Side-chain edits to a nanobody against a plant glutaredoxin domain

The starting design was a 124-residue nanobody (VHH) modelled against a glutaredoxin domain-containing protein from seed plants (Spermatophyta). All structures here were computed, and each outcome is a predicted shift in binding rather than a measurement.

Target: MGSMFSSPQFSKEQMEAALTKAKQIVSSNPVVVFSKTYCGYCTRVKKLLSQLGATFKVIELDRESDGDEVQAALLEWTKQRTVPNVFIGGEHVGGCDSVLEKHQQGKLLPMLKDAAAIPNNPAKV

Starting design: QVQLQESGGGLVQAGGSLKLSCTASGLLSDINAVGWFRQIARKKREFVASIELKGGRTNYLDSVKGRFIISRDDAKNTLYLQMNSLKPEDTAVYYCAASELYGVVIGERDYDYWGQGTQVTVSS

Folding the sequences together gives this model.
Amino acid sequence: MGSMFSSPQFSKEQMEAALTKAKQIVSSNPVVVFSKTYCGYCTRVKKLLSQLGATFKVIELDRESDGDEVQAALLEWTKQRTVPNVFIGGEHVGGCDSVLEKHQQGKLLPMLKDAAAIPNNPAKV
Amino acid sequence: QVQLQESGGGLVQAGGSLKLSCTASGLLSDINAVGWFRQIARKKREFVASIELKGGRTNYLDSVKGRFIISRDDAKNTLYLQMNSLKPEDTAVYYCAASELYGVVIGERDYDYWGQGTQVTVSS
């Protein structure tokens, strides 16, 4: 009888831990960008969020010891392998194209405000 | 992992100036914004000023804008707050803070690391 494994890259325990970590980060922060330091699309998303005055958490997967596990967990969870992988208000938004589309439709700023990621006025906080 | 130490507080007459310093040590590579808060009596800590480490964008509390200047010296891992035209209502314990977050970081909960505070007292 052959192995029950389909040649997994990570153990079940590693995948469960990475998924738990990713979900905790997403639930604890109004905006999360899973990113890599050398990624141009990641830089583009970060610049847009900054220009809109948002506060956001960035996880640079290429700098995390478990970055590959987290990326594999994100793929399983969201069906998105790529970075940037963006969450707003705990909800998966997608990659750079998805974020830019929301912005073009005038939906991104309201989403950020609903998630409490944009202060109304820095002097009034 | 990150340690912050304020200095430069003290007693100063109204209208005077004071410069606060905050020296950072430890694992600083994940820090993306730094700032100052103050605590007046028994109130919540109040945002004073911040600077984003990428791009240098600053934010100020309205009541200090034009009087206080946040700056940094990256070679010394030191954050500064130049306080000019001081008023008695500026009397507070001043805290240096650092954040791993990007963007506009003006909320107390946005900051991950805090110093112990330095007292500033402005007399009339």
């Amino acid at each position: 009888m052959g192995s029950m494994f389909s040649s997994p890259q990570f153990s079940k325990e590693q995948m469960e831990a990475a998924l738990t970590k990713a979900k905790q980060i997403v639930s604890s922060n109004p905006v999360v960008v899973f990113s890599k330091t050398y990624c141009g699309y990641c830089t583009r998303v970060k610049k847009l969020l900054s220009q809109l005055g948002a506060t956001f958490k960035v996880i640079e997967l290429d700098r995390e010891s478990d970055g590959d596990e987290v990326q594999a967990a994100l793929l399983e969870w969201t069906k998105q392998r790529t970075v940037p992988n963006v969450f707003i208000g705990g909800e998966h938004v997608g990659g750079c194209d998805s974020v830019l589309e929301k912005h073009q439709q005038g939906k991104l700023l309201p989403m950020l405000k609903d998630a409490a990621a944009i202060p109304n006025n820095p002097a009034k906080v | 992992q990150v340690q912050l130490q304020e200095s430069g507080g003290g007693l100063v007459q109204a209208g005077g100036s004071l410069k606060l310093s905050c020296t950072a040590s430890g694992l600083l590579s994940d820090i993306n914004a730094v700032g100052w808060f103050r605590q007046i009596a028994r109130k919540k800590r109040e945002f004073v000023a911040s600077i984003e480490l990428k791009g240098g964008r600053t934010n100020y509390l309205d009541s200090v804008k034009g009087r206080f200047i946040i700056s940094r010296d990256d070679a010394k891992n030191t954050l500064y707050l130049q306080m000019n035209s001081l008023k008695p209502e500026d009397t507070a314990v001043y805290y240096c803070a650092a954040s791993e977050l990007y963007g506009v970081v003006i909320g107390e909960r946005d900051y991950d690391y805090w110093g112990q505070g330095t007292q500033v007292t402005v007399s009339s």

Numbering runs sequentially along each chain, not by an antibody scheme. The binder sat mainly on CDR3, which lay along a target loop leading into a strand. Binder E100 formed a salt bridge with target K57, and binder L101 rested against target T55 and K57. Binder Y102 made a backbone-to-backbone hydrogen bond with target F56 and leaned on target F56 and V58. Binder V104 touched target G53 and P119 while its backbone hydrogen-bonded to target A54 and T55. Binder I106 met P119, P122 and V125 in the target's tail. Outside CDR3, binder R57 in CDR2 hydrogen-bonded to target S50, and framework D62 touched target A123. Each step edited the best design so far, called the parent.

1. Predicted binding after G55L and V104P was far better than that of the starting design. In CDR2, G55 had made no lasting contact, whereas leucine grazed target S50. In CDR3, proline kept valine's contacts with target G53 and P119 and the hydrogen bond to target T55. The backbone bond to target A54 disappeared, consistent with proline having no amide hydrogen, and binder R57 lost its original bond to target S50. Proline may have stiffened the loop in a useful shape, but the contacts did not explain so large a gain, and neither edit was tested alone. Both were carried forward.

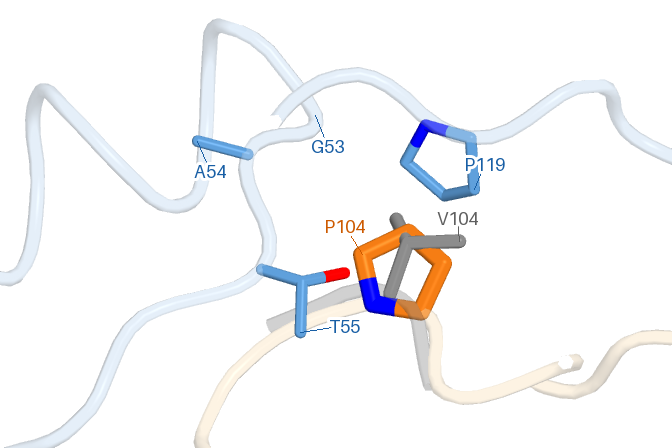
V104P beside target G53, A54, T55 and P119, with the old side chain gray, the new one orange and target residues blue. Each close-up shows one of several predicted models, with close polar atoms joined by dashes; a bond that most other predictions lack is treated as absent in the text.

2. Predicted binding by the P104I variant trailed the parent's by a wide margin. Proline had fitted against target G53 and P119, but with isoleucine the binder could not be placed reliably. Since the slightly smaller valine had been accommodated at the start, extra bulk and lost rigidity may both have mattered.

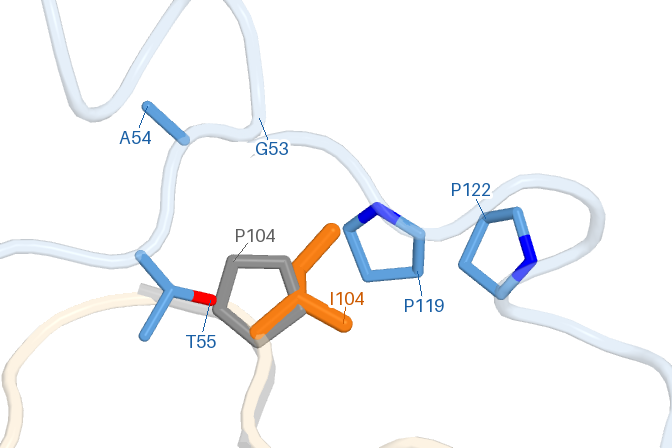
P104I with target G53, A54, T55, P119 and P122.

3. Modelled binding strength with L101F, Y102S, G103N and I106R seemed far lower than the parent's. These CDR3 edits enlarged the residue on target T55 and K57, removed the ring on target F56 and V58, gave the glycine a side chain, and put a charge where isoleucine had met target P119 and P122. No dependable complex emerged, and the loss could not be assigned to one edit.

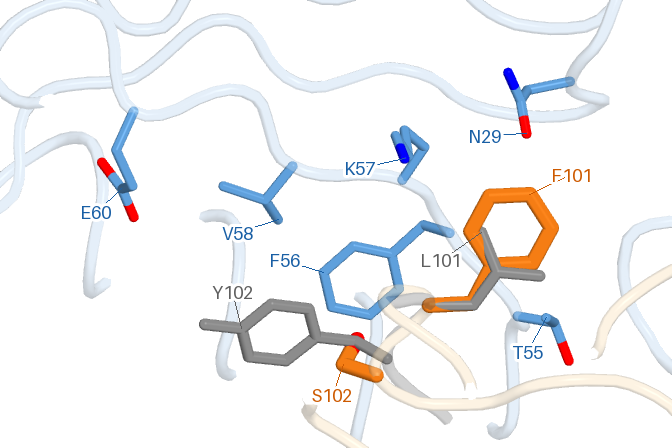
L101F and Y102S laid onto the earlier design's pose, near target T55, F56, K57 and V58.

4. With L55V and L101Y, the binder was predicted to hold the target less firmly than the parent did. Valine lost the light touch on target S50. Tyrosine kept leucine's contacts with target T55 and K57, reached target F56, and hydrogen-bonded to target N29. The wider footprint did not rescue the pair, although the cost could have come from either position.

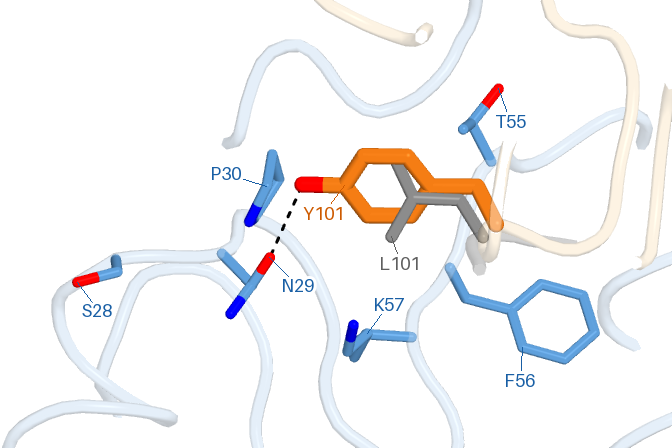
L101Y with target N29, T55, F56 and K57.

5. Computed binding after R57I, E100N, G103R and P104F was far worse than the parent's. In the parent, binder R57 hydrogen-bonded to the backbone of target S50, and binder E100 paired with target K57. Isoleucine could not donate that bond, nor asparagine supply that charge, while positions 103 and 104 became much bulkier close to the target loop. Any of these could explain why no convincing binding arrangement was found.

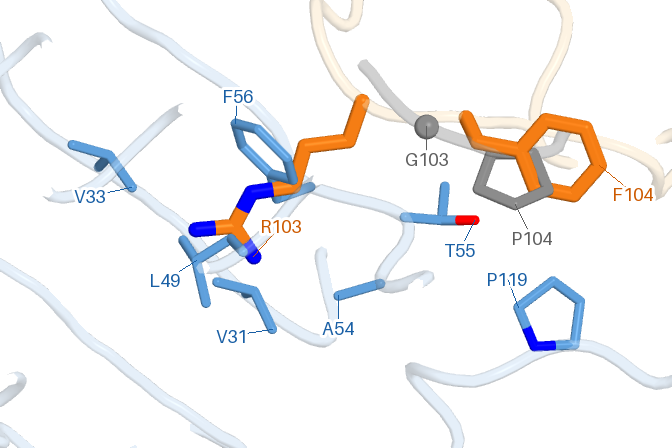
P104F and G103R laid onto the earlier design's pose, near target L49, A54, T55, F56 and P119.

6. The variant with N59Q, Y102R, G103W and I106G fell far behind the parent in predicted binding. Binder N59 in CDR2 had no persistent contact to lose. The other edits removed the ring on target F56 and V58, put tryptophan where glycine had skimmed target A54 and T55, and deleted the side chain against the target's tail. The variant's placement was too uncertain to read new contacts from.

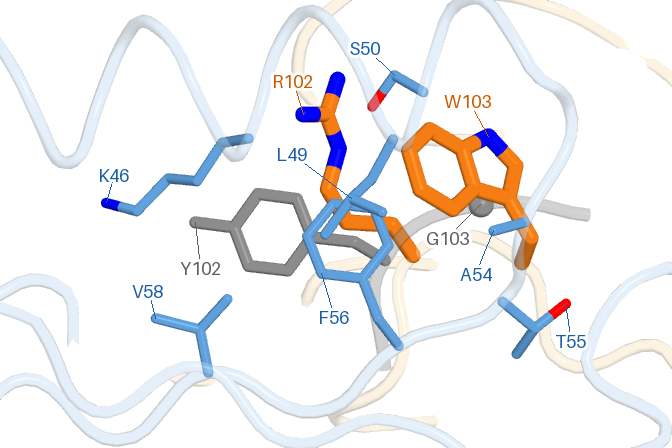
G103W and Y102R laid onto the earlier design's pose, near target K46, A54, T55, F56 and V58.

7. Predicted binding strength for the S29I variant seemed higher than for the parent. Serine at this CDR1 position had not engaged the target, whereas isoleucine lay against target R63. Arginine has a hydrocarbon stretch beneath its charged tip, which probably gave the nonpolar side chain a surface to cover. S29I was carried forward.

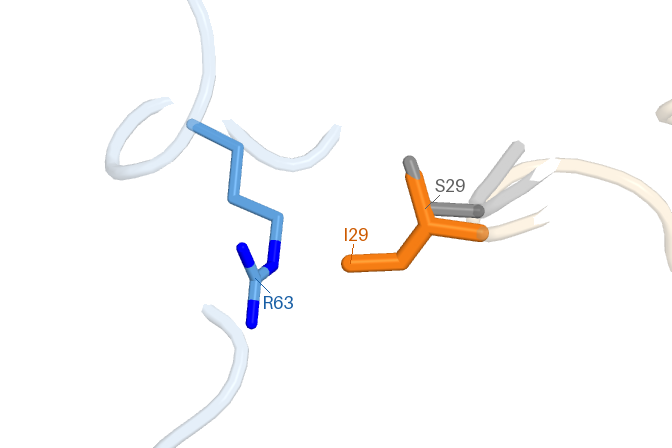
S29I beside target R63.

8. With K54F, E100D, L101M and D110Q, the binder was predicted to grip the target more firmly than the parent did. In CDR2, lysine had made no stable contact, but phenylalanine settled against K46 and K47 on the target helix, plausibly a better neighbor for those lysines than another positive charge. In CDR3, aspartate kept the salt bridge to target K57 and also pressed against it, while methionine added target F56 to leucine's contacts. Binder position 110 still only brushed target T55. Elsewhere, binder L55 closed onto target S50 and binder Y102 onto target K46, while binder I106 left target P122. All four edits were carried forward, their separate contributions unresolved.

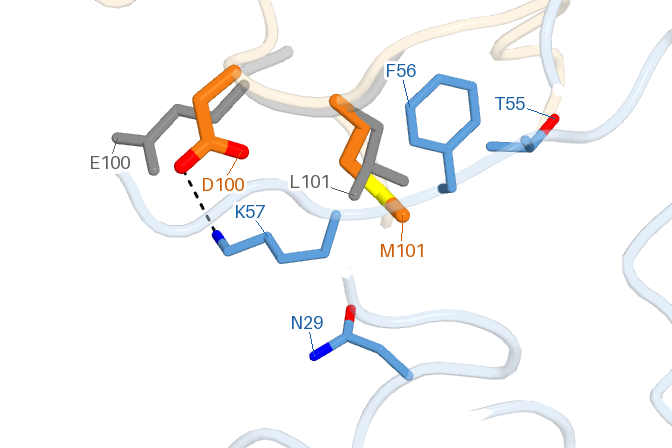
L101M and E100D with target N29, T55, F56 and K57.

9. Predicted binding after V105Y was far worse than the parent's. This CDR3 valine had only grazed target T55, yet tyrosine left the binder without a trustworthy placement. That faint contact did not explain the loss. The ring may have crowded its surroundings or changed the loop's shape.

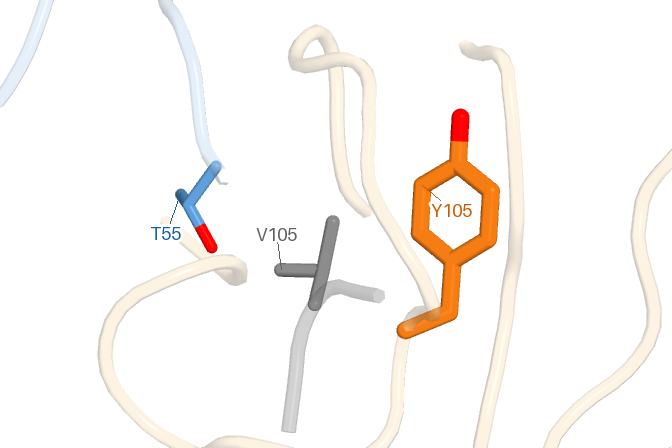
V105Y beside target T55.

10. Modelled binding with R57W, G103E, I106V and Q110G lagged far behind the parent's. The edits removed the arginine bonded to the backbone of target S50, put a charge beside target A54 and T55, shortened the side chain on target P119 and N121, and removed a glutamine that had skimmed target T55. No reliable complex resulted, as with the earlier combinations that replaced binder G103.

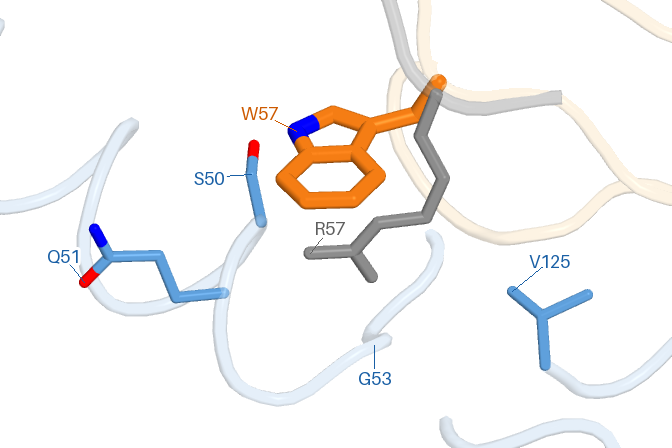
R57W laid onto the earlier design's pose, near target S50, Q51, G53 and V125.

11. Computed binding strength with F54Y, L55F, Y102F and I106L seemed far lower than the parent's. Binder Y54 left target K46 and K47 and only brushed target T43, while binder F55 lay on target K47 and S50. Binder F102 kept its hold on target F56 and V58 but lost target K46, and binder L106 traded target N121 for P122. A salt bridge that the parent made between binder D30 and target R63 also disappeared. Together, these modest substitutions altered contacts in all three CDRs.

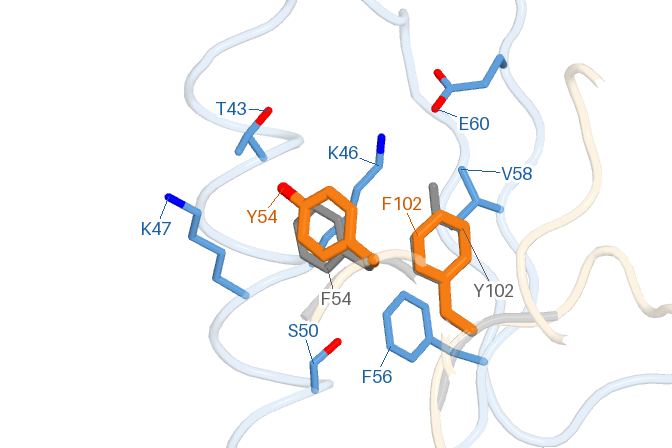
Y102F and F54Y with target T43, K46, K47, F56 and V58.

12. With Y102F alone, the binder was predicted to hold the target far less firmly than the parent did. The backbone bond to target F56 and the packing against target F56 and V58 survived, but the contact with target K46 did not. This isolated the tyrosine hydroxyl as important. It may have supplied reach and polarity beside the lysine, although no hydrogen bond from it was identified.

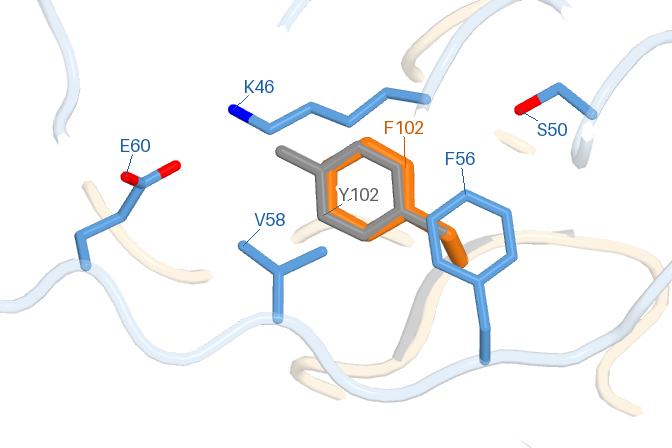
Y102F with target K46, S50, F56, V58 and E60.

13. Predicted binding after Y102R was far worse than the parent's. Arginine preserved the interactions with target F56 and V58, but brought a positive charge close to target K46. Binder F54 also came away from target K46 and K47. Charge repulsion probably added to the cost of losing tyrosine.

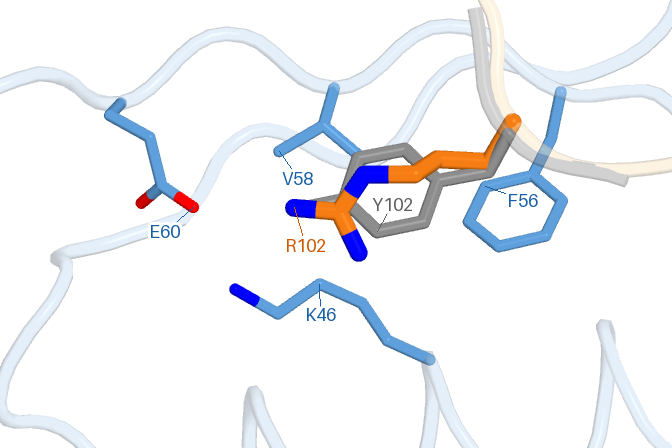
Y102R with target K46, F56, V58 and E60.

14. Expected binding by the variant with L55Q and R57L trailed the parent's. Binder L55 had rested on target S50, whereas glutamine only skimmed target K47, S50 and Q51. Leucine at binder position 57 stayed near target S50 but could not hydrogen-bond to its backbone. Binder Y102 also lost target K46, suggesting a looser fit along the helix.

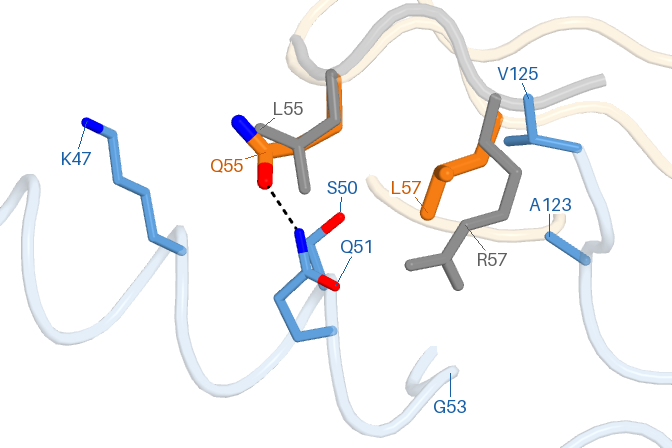
L55Q and R57L with target K47, S50, Q51 and G53.

15. Predicted binding strength with D30N, Y102F, P104L and V105D appeared far below the parent's. The edits neutralized the partner of target R63, removed the tyrosine hydroxyl, enlarged the residue on target G53 and P119, and put an acid near target T55. No binding mode could be assigned with confidence. Y102F had been very costly alone, so this said little about the other edits.

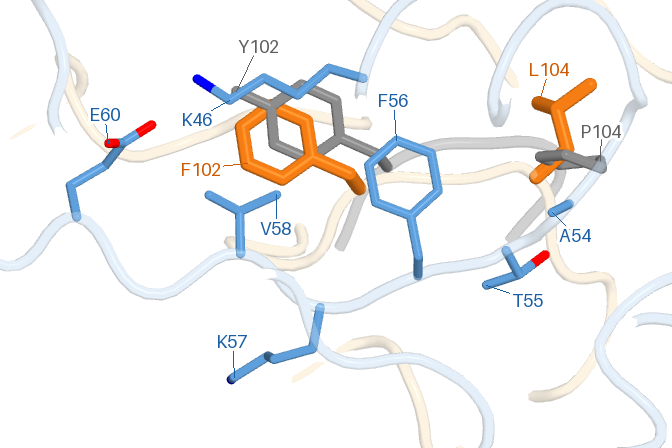
Y102F and P104L laid onto the earlier design's pose, near target K46, A54, T55, F56 and V58.

16. With N59D, D100G, Y102W and P104A, the modelled binder held the target far less firmly than the parent did. Binder position 59 stayed out of contact, and glycine at 100 gave up the salt bridge to target K57. Tryptophan retained tyrosine's contacts, including target K46. Alanine regained the backbone bond to target A54 but lost target P119, and binder L55 shifted from target S50 to K47. The missing charge and a more flexible CDR3 were plausible causes, though neither was isolated.

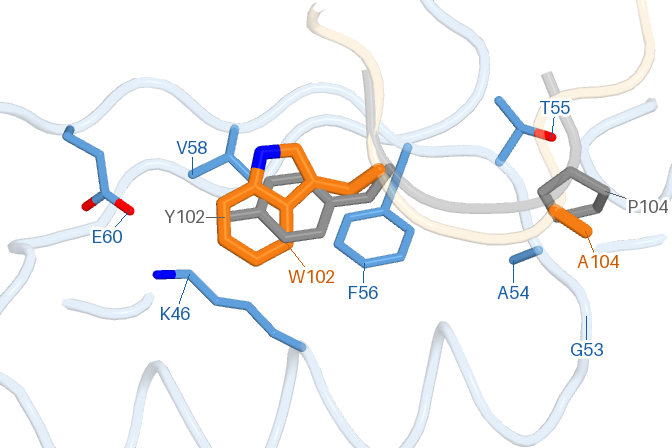
Y102W and P104A with target K46, G53, A54, T55, F56 and V58.

17. Computed binding after F54L, N59P, Y102F and G103A was far worse than the parent's. The binder lost the ring that had covered target K46 and K47, took a proline at a noncontacting CDR2 position, and gained a methyl group near target A54 and T55. It could not be positioned reliably. Because Y102F was included, the result did not show whether alanine alone would have been tolerated at 103.

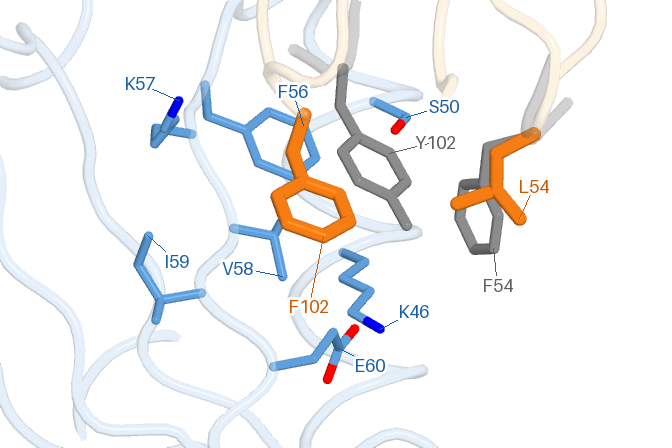
Y102F and F54L laid onto the earlier design's pose, near target K46, S50, F56 and V58.

18. Predicted binding by the F54R variant fell short of the parent's. Phenylalanine had lain against target K46 and K47, whereas arginine found no lasting partner, much like the original lysine. Binder L55 also lost target S50, and binder Y102 lost target K46. A positive side chain probably suited this lysine patch poorly.

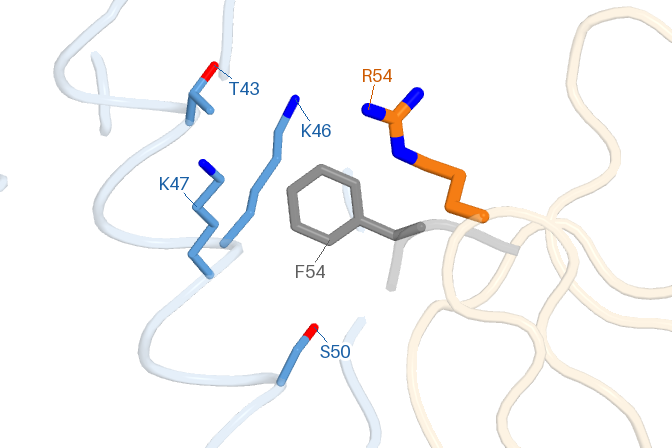
F54R with target T43, K46, K47 and S50.

The best design overall came from step 8 and carried S29I, K54F, G55L, E100D, L101M, V104P and D110Q. Its predicted binding was far better than the starting design's, and its interface was modelled with confidence.

Final design: QVQLQESGGGLVQAGGSLKLSCTASGLLIDINAVGWFRQIARKKREFVASIELFLGRTNYLDSVKGRFIISRDDAKNTLYLQMNSLKPEDTAVYYCAASDMYGPVIGERQYDYWGQGTQVTVSS

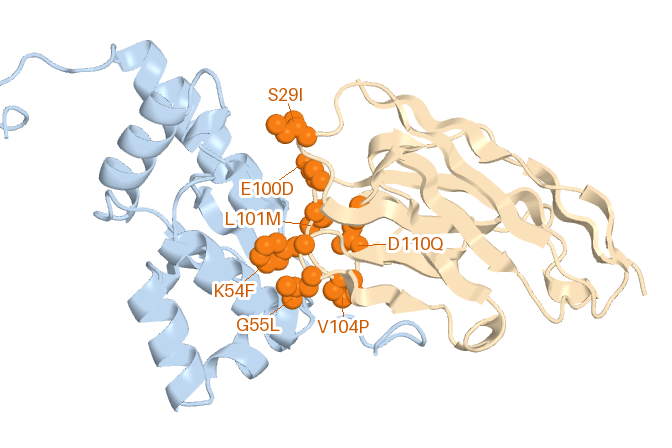
The whole final complex, with the target pale blue, the binder pale orange and side chains that differ from the start as orange spheres.

For this target, the predictions favored a CDR3 fitted closely along target G53 to V58. That meant an acid at binder 100 for target K57, methionine or leucine at 101, and tyrosine at 102 spanning target K46, F56 and V58. They also favored proline at 104 against target G53 and P119, and retained isoleucine at 106 against the tail. Along the target helix, the preferred CDR2 had phenylalanine at 54, leucine at 55 and a hydrogen-bonding arginine at 57. In CDR1, nonpolar I29 and acidic D30 shared target R63.

Single edits gave the firmest guidance on what to avoid in the binder: losing the hydroxyl at 102, placing arginine at 54 or 102 near the target's lysines, or introducing isoleucine at 104 or tyrosine at 105. The predictions also favored leaving binder G103 as glycine, although it was only ever replaced alongside other edits.